Mutating a minibinder against Stage III sporulation protein AB

The target was Stage III sporulation protein AB from Symbiobacterium thermophilum.

Target sequence: MTLKLLGAALTVLAPSWIGFQIAARYARRPAELRGFQNGLAVLVTEVEYGATPMPDALRSAARASGPVAGAVLADAADRLEGGGGITPGEALAAALEERRGATCLTPADQEILAALVPVLGASDRRDQVRHLRLALERLAAAEAEATDERRRYEKMYRYVGVLSGLALVLILI

Starting binder sequence: EEQEEEPMKILVKALKKLLAKLIKKLDEISKNSGNSEETKKIIKKIELLIIIIIKMIEIIEEALD

All structures and outcomes described here came from model predictions, and none was measured in an experiment.

1. The first mutant carried L22N, which exchanged a hydrophobic side chain in the binder's first helix for a small polar amide. Leu22 had no lasting contact with the target. With L22N, the predicted association improved greatly over the starting design, and this mutant became the incumbent. Asn22 did not engage the target either, while binder Leu49 lost touch with target Leu170, and binder Ile52 with target Ala167. These contact changes did not explain the gain.

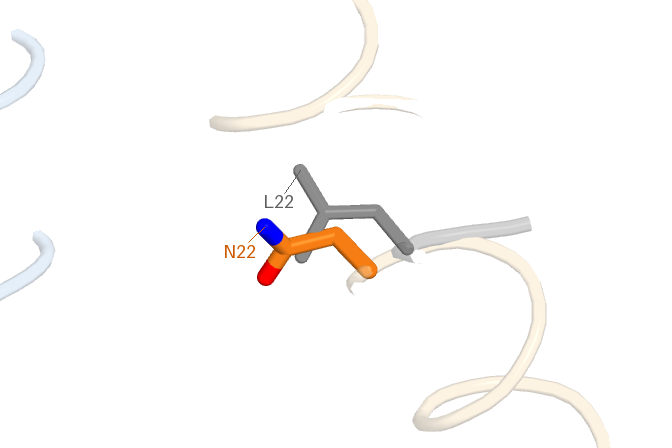
The L22N site, with no target residue near enough to draw; close-ups show the old side chain in gray, the new one in orange and any target residues in blue. Throughout, dashed lines are the polar contacts of just the one model drawn; the text counts only contacts that most of the models share.

2. K45M removed a charged amine from the binder's second helix. Lys45 had rested against target Leu170 and formed a hydrogen bond to the backbone of target Ile173. In the modelled complex, the mutant bound far less favorably than the incumbent and was set aside. Met45 lay against Ile173 but kept neither original interaction. Lysine probably suited this spot because it combines a greasy stem with a hydrogen-bonding tip.

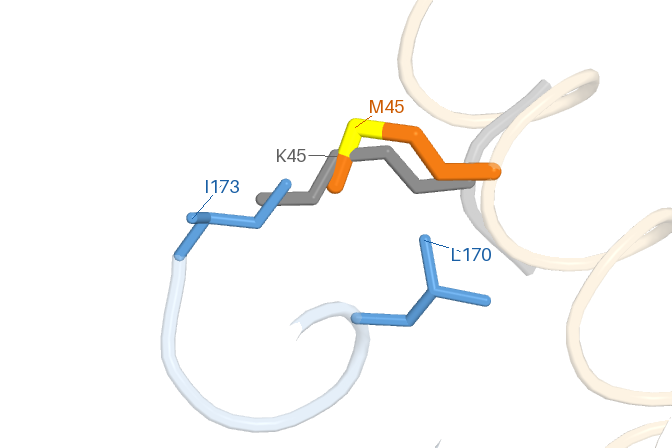
K45M beside target Leu170 and Ile173.

3. M56F and L64Y put aromatic rings into the second helix. Met56 had contacted target Leu163 and Ser164, and the backbone of Leu64 had hydrogen-bonded to target Arg152. Under these mutations, interaction with the target was predicted to be strongly disfavored, so the incumbent stayed. The mutant could not be placed reliably on the target. A rigid ring may have fitted poorly where flexible methionine had been, but the effects of the two mutations could not be separated.

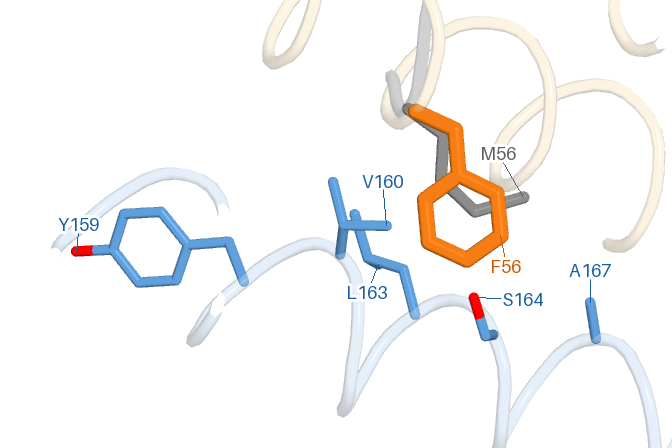
M56F laid onto the incumbent's pose, among target Tyr159, Val160, Leu163, Ser164 and Ala167.

4. D65A removed the acidic side chain from the binder's C-terminal residue, which had only grazed target Arg152. With D65A, the computed association seemed to hold, and the incumbent was retained. Ala65 brushed the arginine just as lightly, suggesting that the aspartate had gained little from the nearby positive charge.

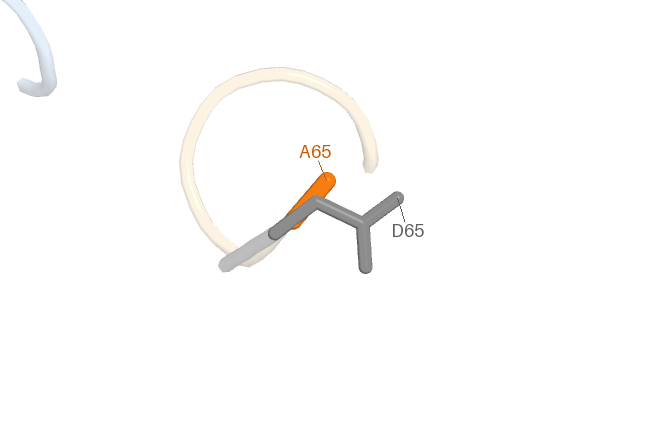
The D65A site, with no target residue close enough to be shown.

5. L48Q placed a polar amide in the second helix, where Leu48 had leaned on target Leu170. The mutant was modelled to bind less favorably than the incumbent and was dropped. Gln48 made only glancing contact with Leu170. The likely cost was the loss of hydrophobic packing between the leucines, for which glutamine is a poor substitute.

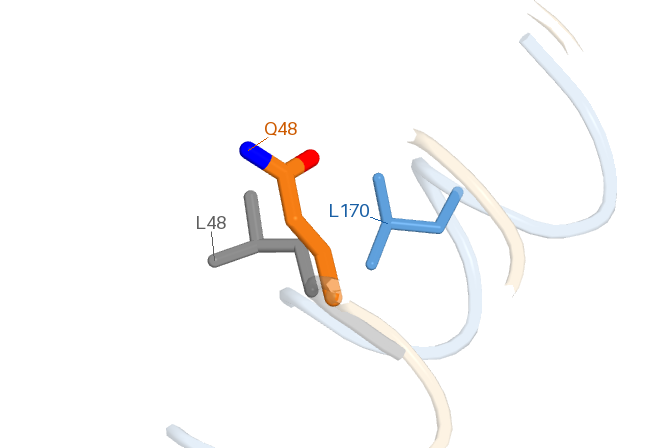
L48Q next to target Leu170.

6. The next mutant combined E1S, at the binder's N terminus, with K55M in the second helix. Glu1 had formed a salt bridge with target Arg152 but also sat near the negative charge of target Asp148, while Lys55 had lain against target Leu163. Under this pair, interaction was predicted to be favored, and both mutations passed into a new incumbent. The backbone of Ser1 hydrogen-bonded to target Glu149, Met55 kept the Leu163 contact, and binder Glu4 now lay near the similarly charged Glu149. Relief of repulsion at Asp148, a more hydrophobic partner for Leu163, or both could have accounted for the gain.

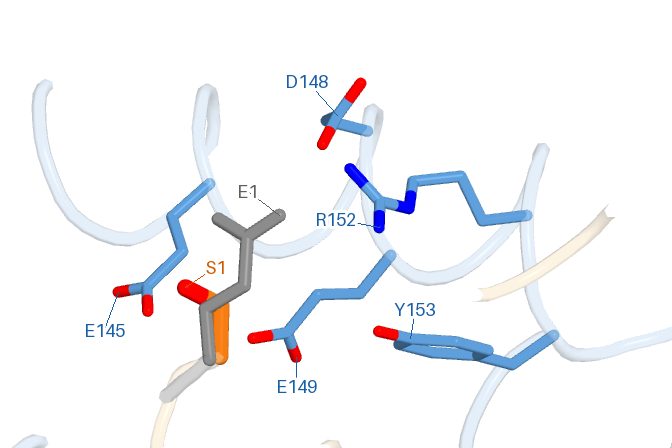
E1S with target Glu145, Asp148, Glu149, Arg152 and Tyr153.

7. M8D and K45Y altered both helices. Met8, in the first, had nestled against target Tyr153 and Met156, and Lys45 still engaged target Leu170 and Ile173. With these mutations, the predicted association deteriorated sharply, and neither was kept. Asp8 traded its packing for a hydrogen bond to target Tyr157, Tyr45 merely rested on Ile173, and binder Glu4 lost its hold on target Tyr26 as well as its proximity to Glu149. A charge on a hydrophobic patch was a plausible liability, as was losing the same lysine interactions as in mutant 2.

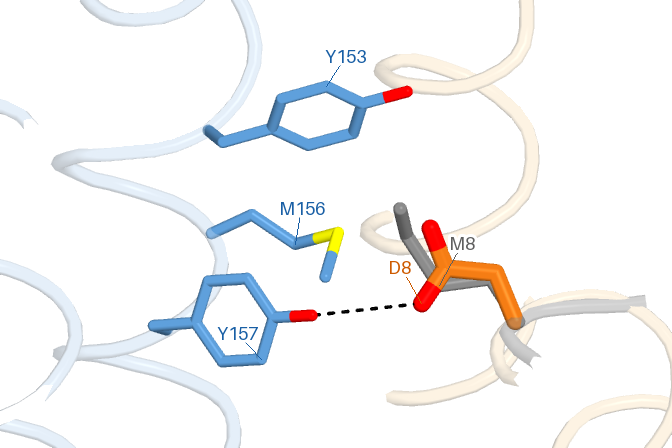
M8D with target Tyr153, Met156 and Tyr157.

8. M56K introduced a positive charge into the second helix, where Met56 had touched target Leu163 and Ser164. In the calculations, this mutant bound far less favorably than the incumbent and was discarded. No dependable arrangement of the complex emerged. Because lysine is long and flexible like methionine, the likelier problem was the cost of burying its charge against a mostly nonpolar surface.

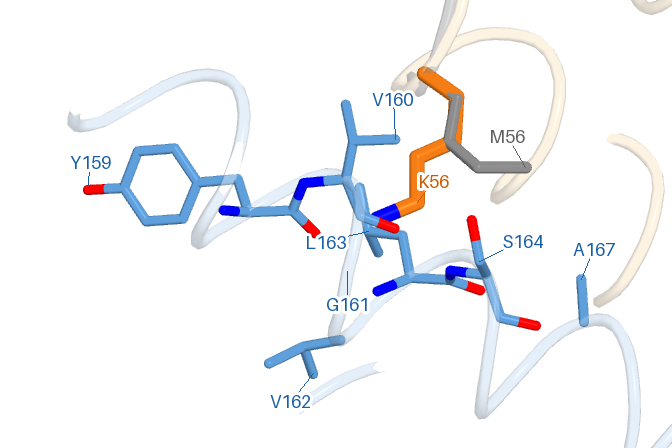
M56K superimposed on the incumbent's pose, near target residues including Val160, Leu163, Ser164 and Ala167.

9. A63F enlarged a residue near the end of the second helix. Ala63 had fitted against target Tyr153 and Met156, with its backbone hydrogen-bonded to target Arg152. Under A63F, the modelled interaction was heavily disfavored, and the incumbent stood. Phe63 kept the hydrogen bond and lay against Arg152 and Met156, but neither it nor binder Met8 now contacted Tyr153. The ring was probably too large for a space that had suited a methyl group.

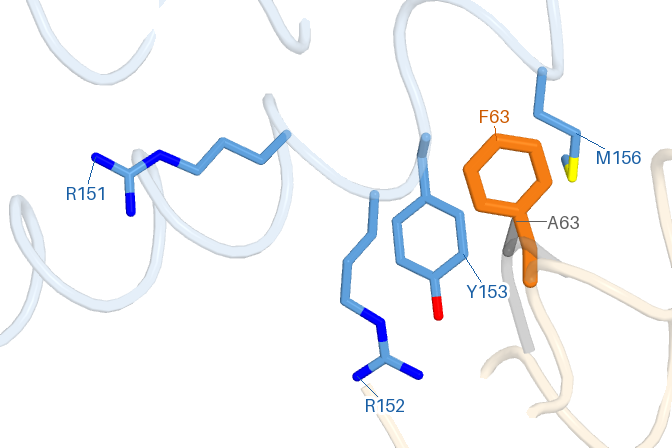
A63F among target Arg151, Arg152, Tyr153 and Met156.

10. A63W put tryptophan at the same position, in place of the alanine that touched target Arg152, Tyr153 and Met156. With A63W, the computed association fell off steeply, and alanine was retained. The binder's placement was too uncertain for contacts to be assigned. Taken with mutant 9, this suggested that the site had no room for an aromatic side chain.

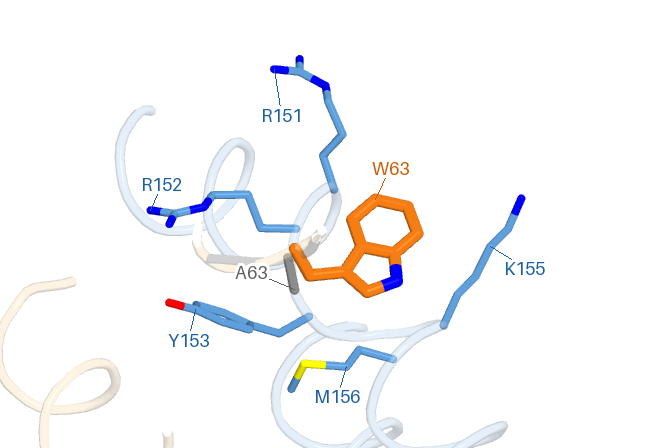
A63W among target Arg151, Arg152, Tyr153, Lys155 and Met156.

11. K41R exchanged one basic residue for another in the second helix, where Lys41 had made no persistent contact with the target. The mutant was predicted to bind about as favorably as the incumbent and was not adopted. Arg41 also stayed clear of the target, so this conservative change presumably had little to act on.

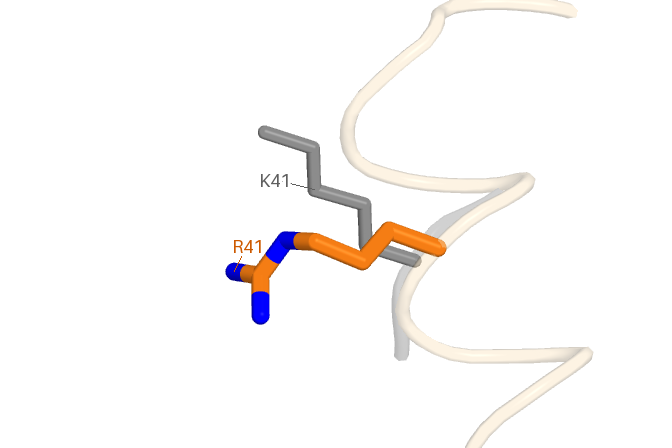
The K41R site, with no target residue within drawing distance.

12. I59R and I60E placed opposite charges side by side in the second helix. Ile59 had contacted target Met156 and Tyr159, and Ile60 had contacted target Met156 and Val160. Under these mutations, interaction was computed to be strongly disfavored, and both were rejected. The model settled on no convincing complex. Charged groups were probably ill suited to covering this hydrophobic stretch, although the share due to each mutation remained unknown.

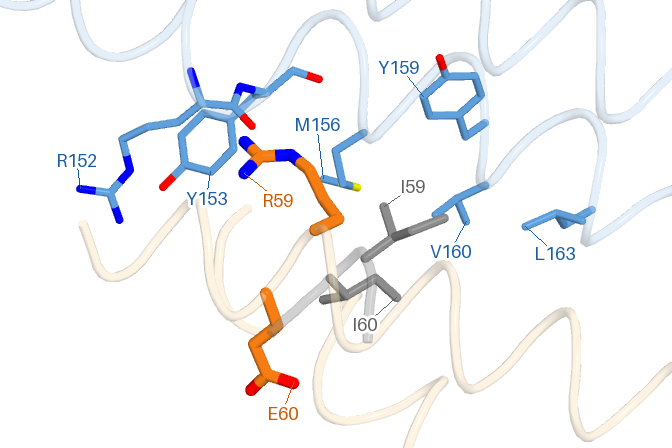
I59R and I60E laid onto the incumbent's pose, with target residues including Met156, Tyr159 and Val160.

13. E4A, in the binder's N-terminal loop, was paired with A63F. Glu4 had hydrogen-bonded to target Tyr26 and lain against that ring and target Tyr153, close to the like charge of target Glu149. Ala63 had its contacts with target Arg152, Tyr153 and Met156. With this pair, the predicted association weakened greatly, leaving the incumbent in place. No trustworthy binding geometry was found. Since A63F alone had been very costly, the result said little about Glu4, except that alanine there did not rescue the design.

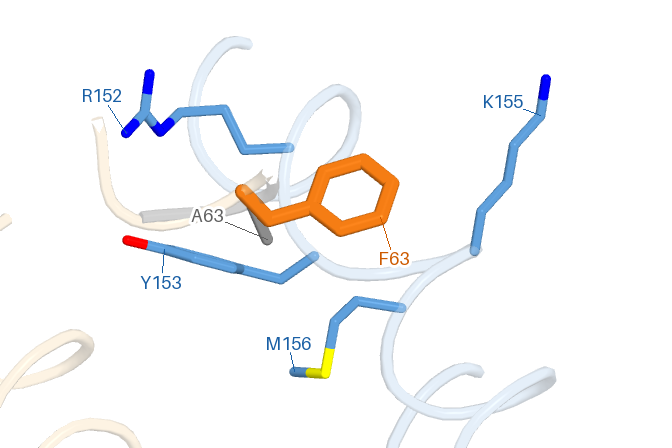
A63F with target Arg152, Tyr153, Lys155 and Met156.

14. L64M changed the end of the second helix, where Leu64 only skimmed target Arg152 in the incumbent. In the modelled complex, the mutant bound about as favorably as the incumbent, which was kept. Met64 hydrogen-bonded to Arg152 through its backbone. Leucine had made that bond in an earlier design, so the choice between these side chains probably mattered little.

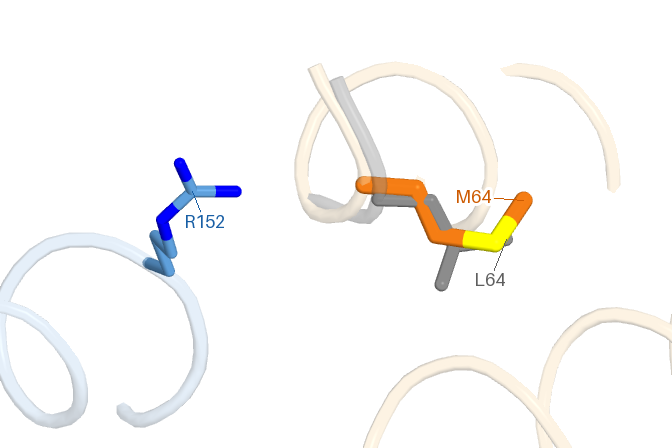
L64M beside target Arg152.

15. I52V shortened a side chain in the middle of the second helix by one carbon. Ile52 had sat against target Leu163 and Leu166. Under I52V, the predicted interaction was essentially unaffected, and isoleucine stayed. Val52 kept Leu163 and contacted target Ala167 instead of Leu166, apparently an even trade of nonpolar partners.

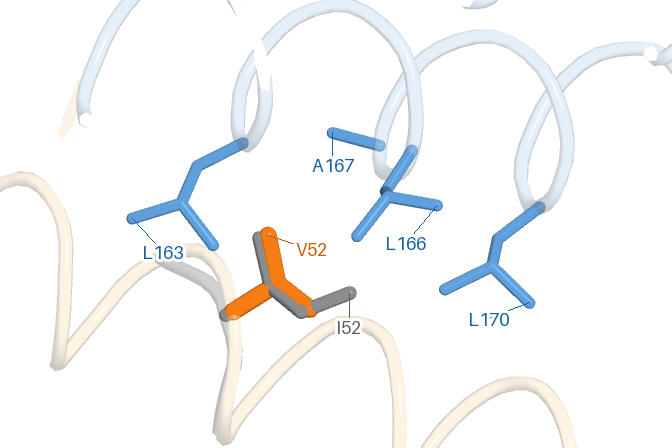
I52V with target Leu163, Leu166, Ala167 and Leu170.

16. M8L and I59L brought a leucine into each helix. Met8 had touched target Tyr153 and Met156, and Ile59 had touched target Met156 and Tyr159. With these mutations, the computed association improved, and the mutant became the incumbent. Leu8 kept the methionine's partners and added target Tyr157, while Leu59 kept Tyr159 and shifted from Met156 to target Val160. Changing shape while staying hydrophobic probably gave a closer fit, though neither mutation was tested alone.

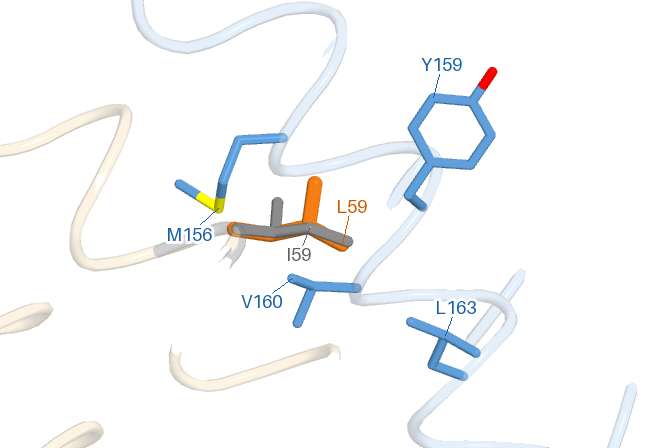
I59L with target Met156, Tyr159, Val160 and Leu163.

17. L8F and M56E added a ring to the first helix and an acid to the second. Leu8 had lain against target Tyr153, Met156 and Tyr157, and Met56 against target Leu163 and Ser164. The mutant was modelled to bind far less favorably than the incumbent and was abandoned. Phe8 kept the same partners, and Glu56 still touched Leu163 while hydrogen-bonding to the side chain and backbone of Ser164. However, binder Glu4, Lys45 and Ile60 lost their packing with target Tyr26, Leu170 and Val160, respectively. The new bonds may not have repaid the burial of a charge, in line with mutant 8, but the bulk of Phe8 could also have contributed.

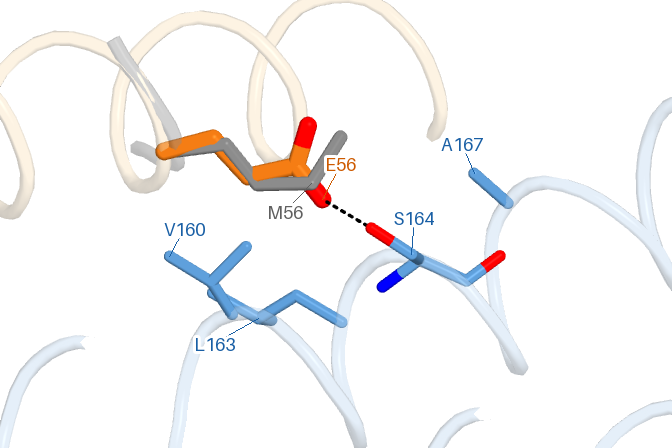
M56E with target Val160, Leu163, Ser164 and Ala167.

18. L8M restored the original methionine in the first helix, and K45L put leucine in the second. Leu8 had contacted target Tyr153, Met156 and Tyr157, while Lys45 had spanned target Leu170 and the Ile173 backbone. Under this pair, interaction was predicted to be disfavored, and the incumbent remained. Met8 kept the leucine's partners, but Leu45 only rested on Ile173, as methionine and tyrosine had before it. Losing the lysine's interactions was again a likely cause, though the reversion at position 8 may have played a part.

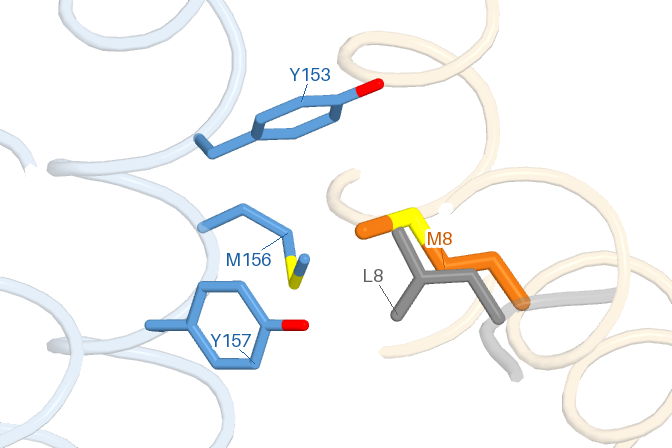
L8M with target Tyr153, Met156 and Tyr157.

19. E4D shortened the acid in the N-terminal loop, and I52G removed a side chain from the second helix. Glu4 had engaged target Tyr26 and Tyr153, and Ile52 had covered target Leu163 and Leu166. With these mutations, the predicted association deteriorated severely, and neither was carried forward. The complex could not be modelled with any certainty. Glycine, unlike the tolerated valine, offers almost no packing surface and tends to destabilize helices, while aspartate may have been too short to reach Tyr26. Either could have been responsible.

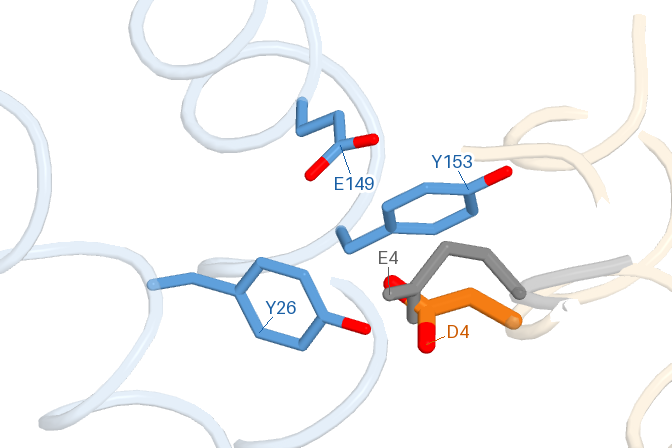
E4D overlaid on the incumbent's pose, with target Tyr26, Glu149 and Tyr153.

The best design overall was mutant 16, which carried E1S, M8L, L22N, K55M and I59L. It was predicted to bind far more favorably than the starting design, and its interface was modelled with confidence.

Final binder sequence: SEQEEEPLKILVKALKKLLAKNIKKLDEISKNSGNSEETKKIIKKIELLIIIIIMMIELIEEALD

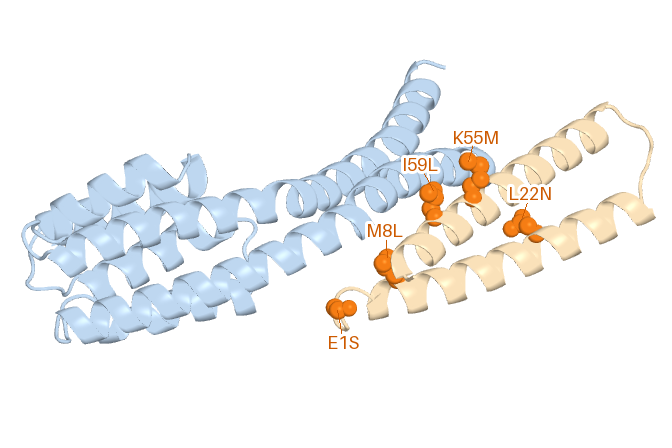
The whole final complex, with the target in pale blue, the binder in pale orange and the side chains that differ from the start as orange spheres.

The predictions favored a binder that laid a hydrophobic stripe along the target's helical surface from Tyr153 to Ile171. The binder's second helix supplied most of it: Leu48 met target Leu170, Leu49 met Ala167 and Ile171, and Ile52, Met55 and Met56 gathered around target Leu163. Binder Leu59 and Ile60 together covered target Met156, Tyr159 and Val160, while Leu8 reached from the first helix to target Tyr153, Met156 and Tyr157. Medium-sized nonpolar side chains suited these positions, with valine also tolerated at 52, whereas position 63 did best with the small alanine.

At the edges of the stripe, the favored design used polar contacts. Binder Lys45 hydrogen-bonded to the backbone of target Ile173, and every mutant that replaced it fared worse. At the other end, binder Glu4 hydrogen-bonded to target Tyr26, and target Arg152 was held by a salt bridge from binder Glu5 and by the backbones of Ala63 and Leu64, although the separate value of these bonds was not established. Away from the interface, the predictions strongly preferred asparagine to leucine at binder position 22, for no reason evident in the contacts, and were indifferent to K41R. The peripheral L64M and D65A were likewise neutral.

The predictions argued against aromatic bulk at binder position 63, a polar amide at 48 and hydrophobic replacements for Lys45. They also disfavored charge within the stripe, most clearly at position 56 and, on the evidence of double mutants only, at 8, 59 and 60.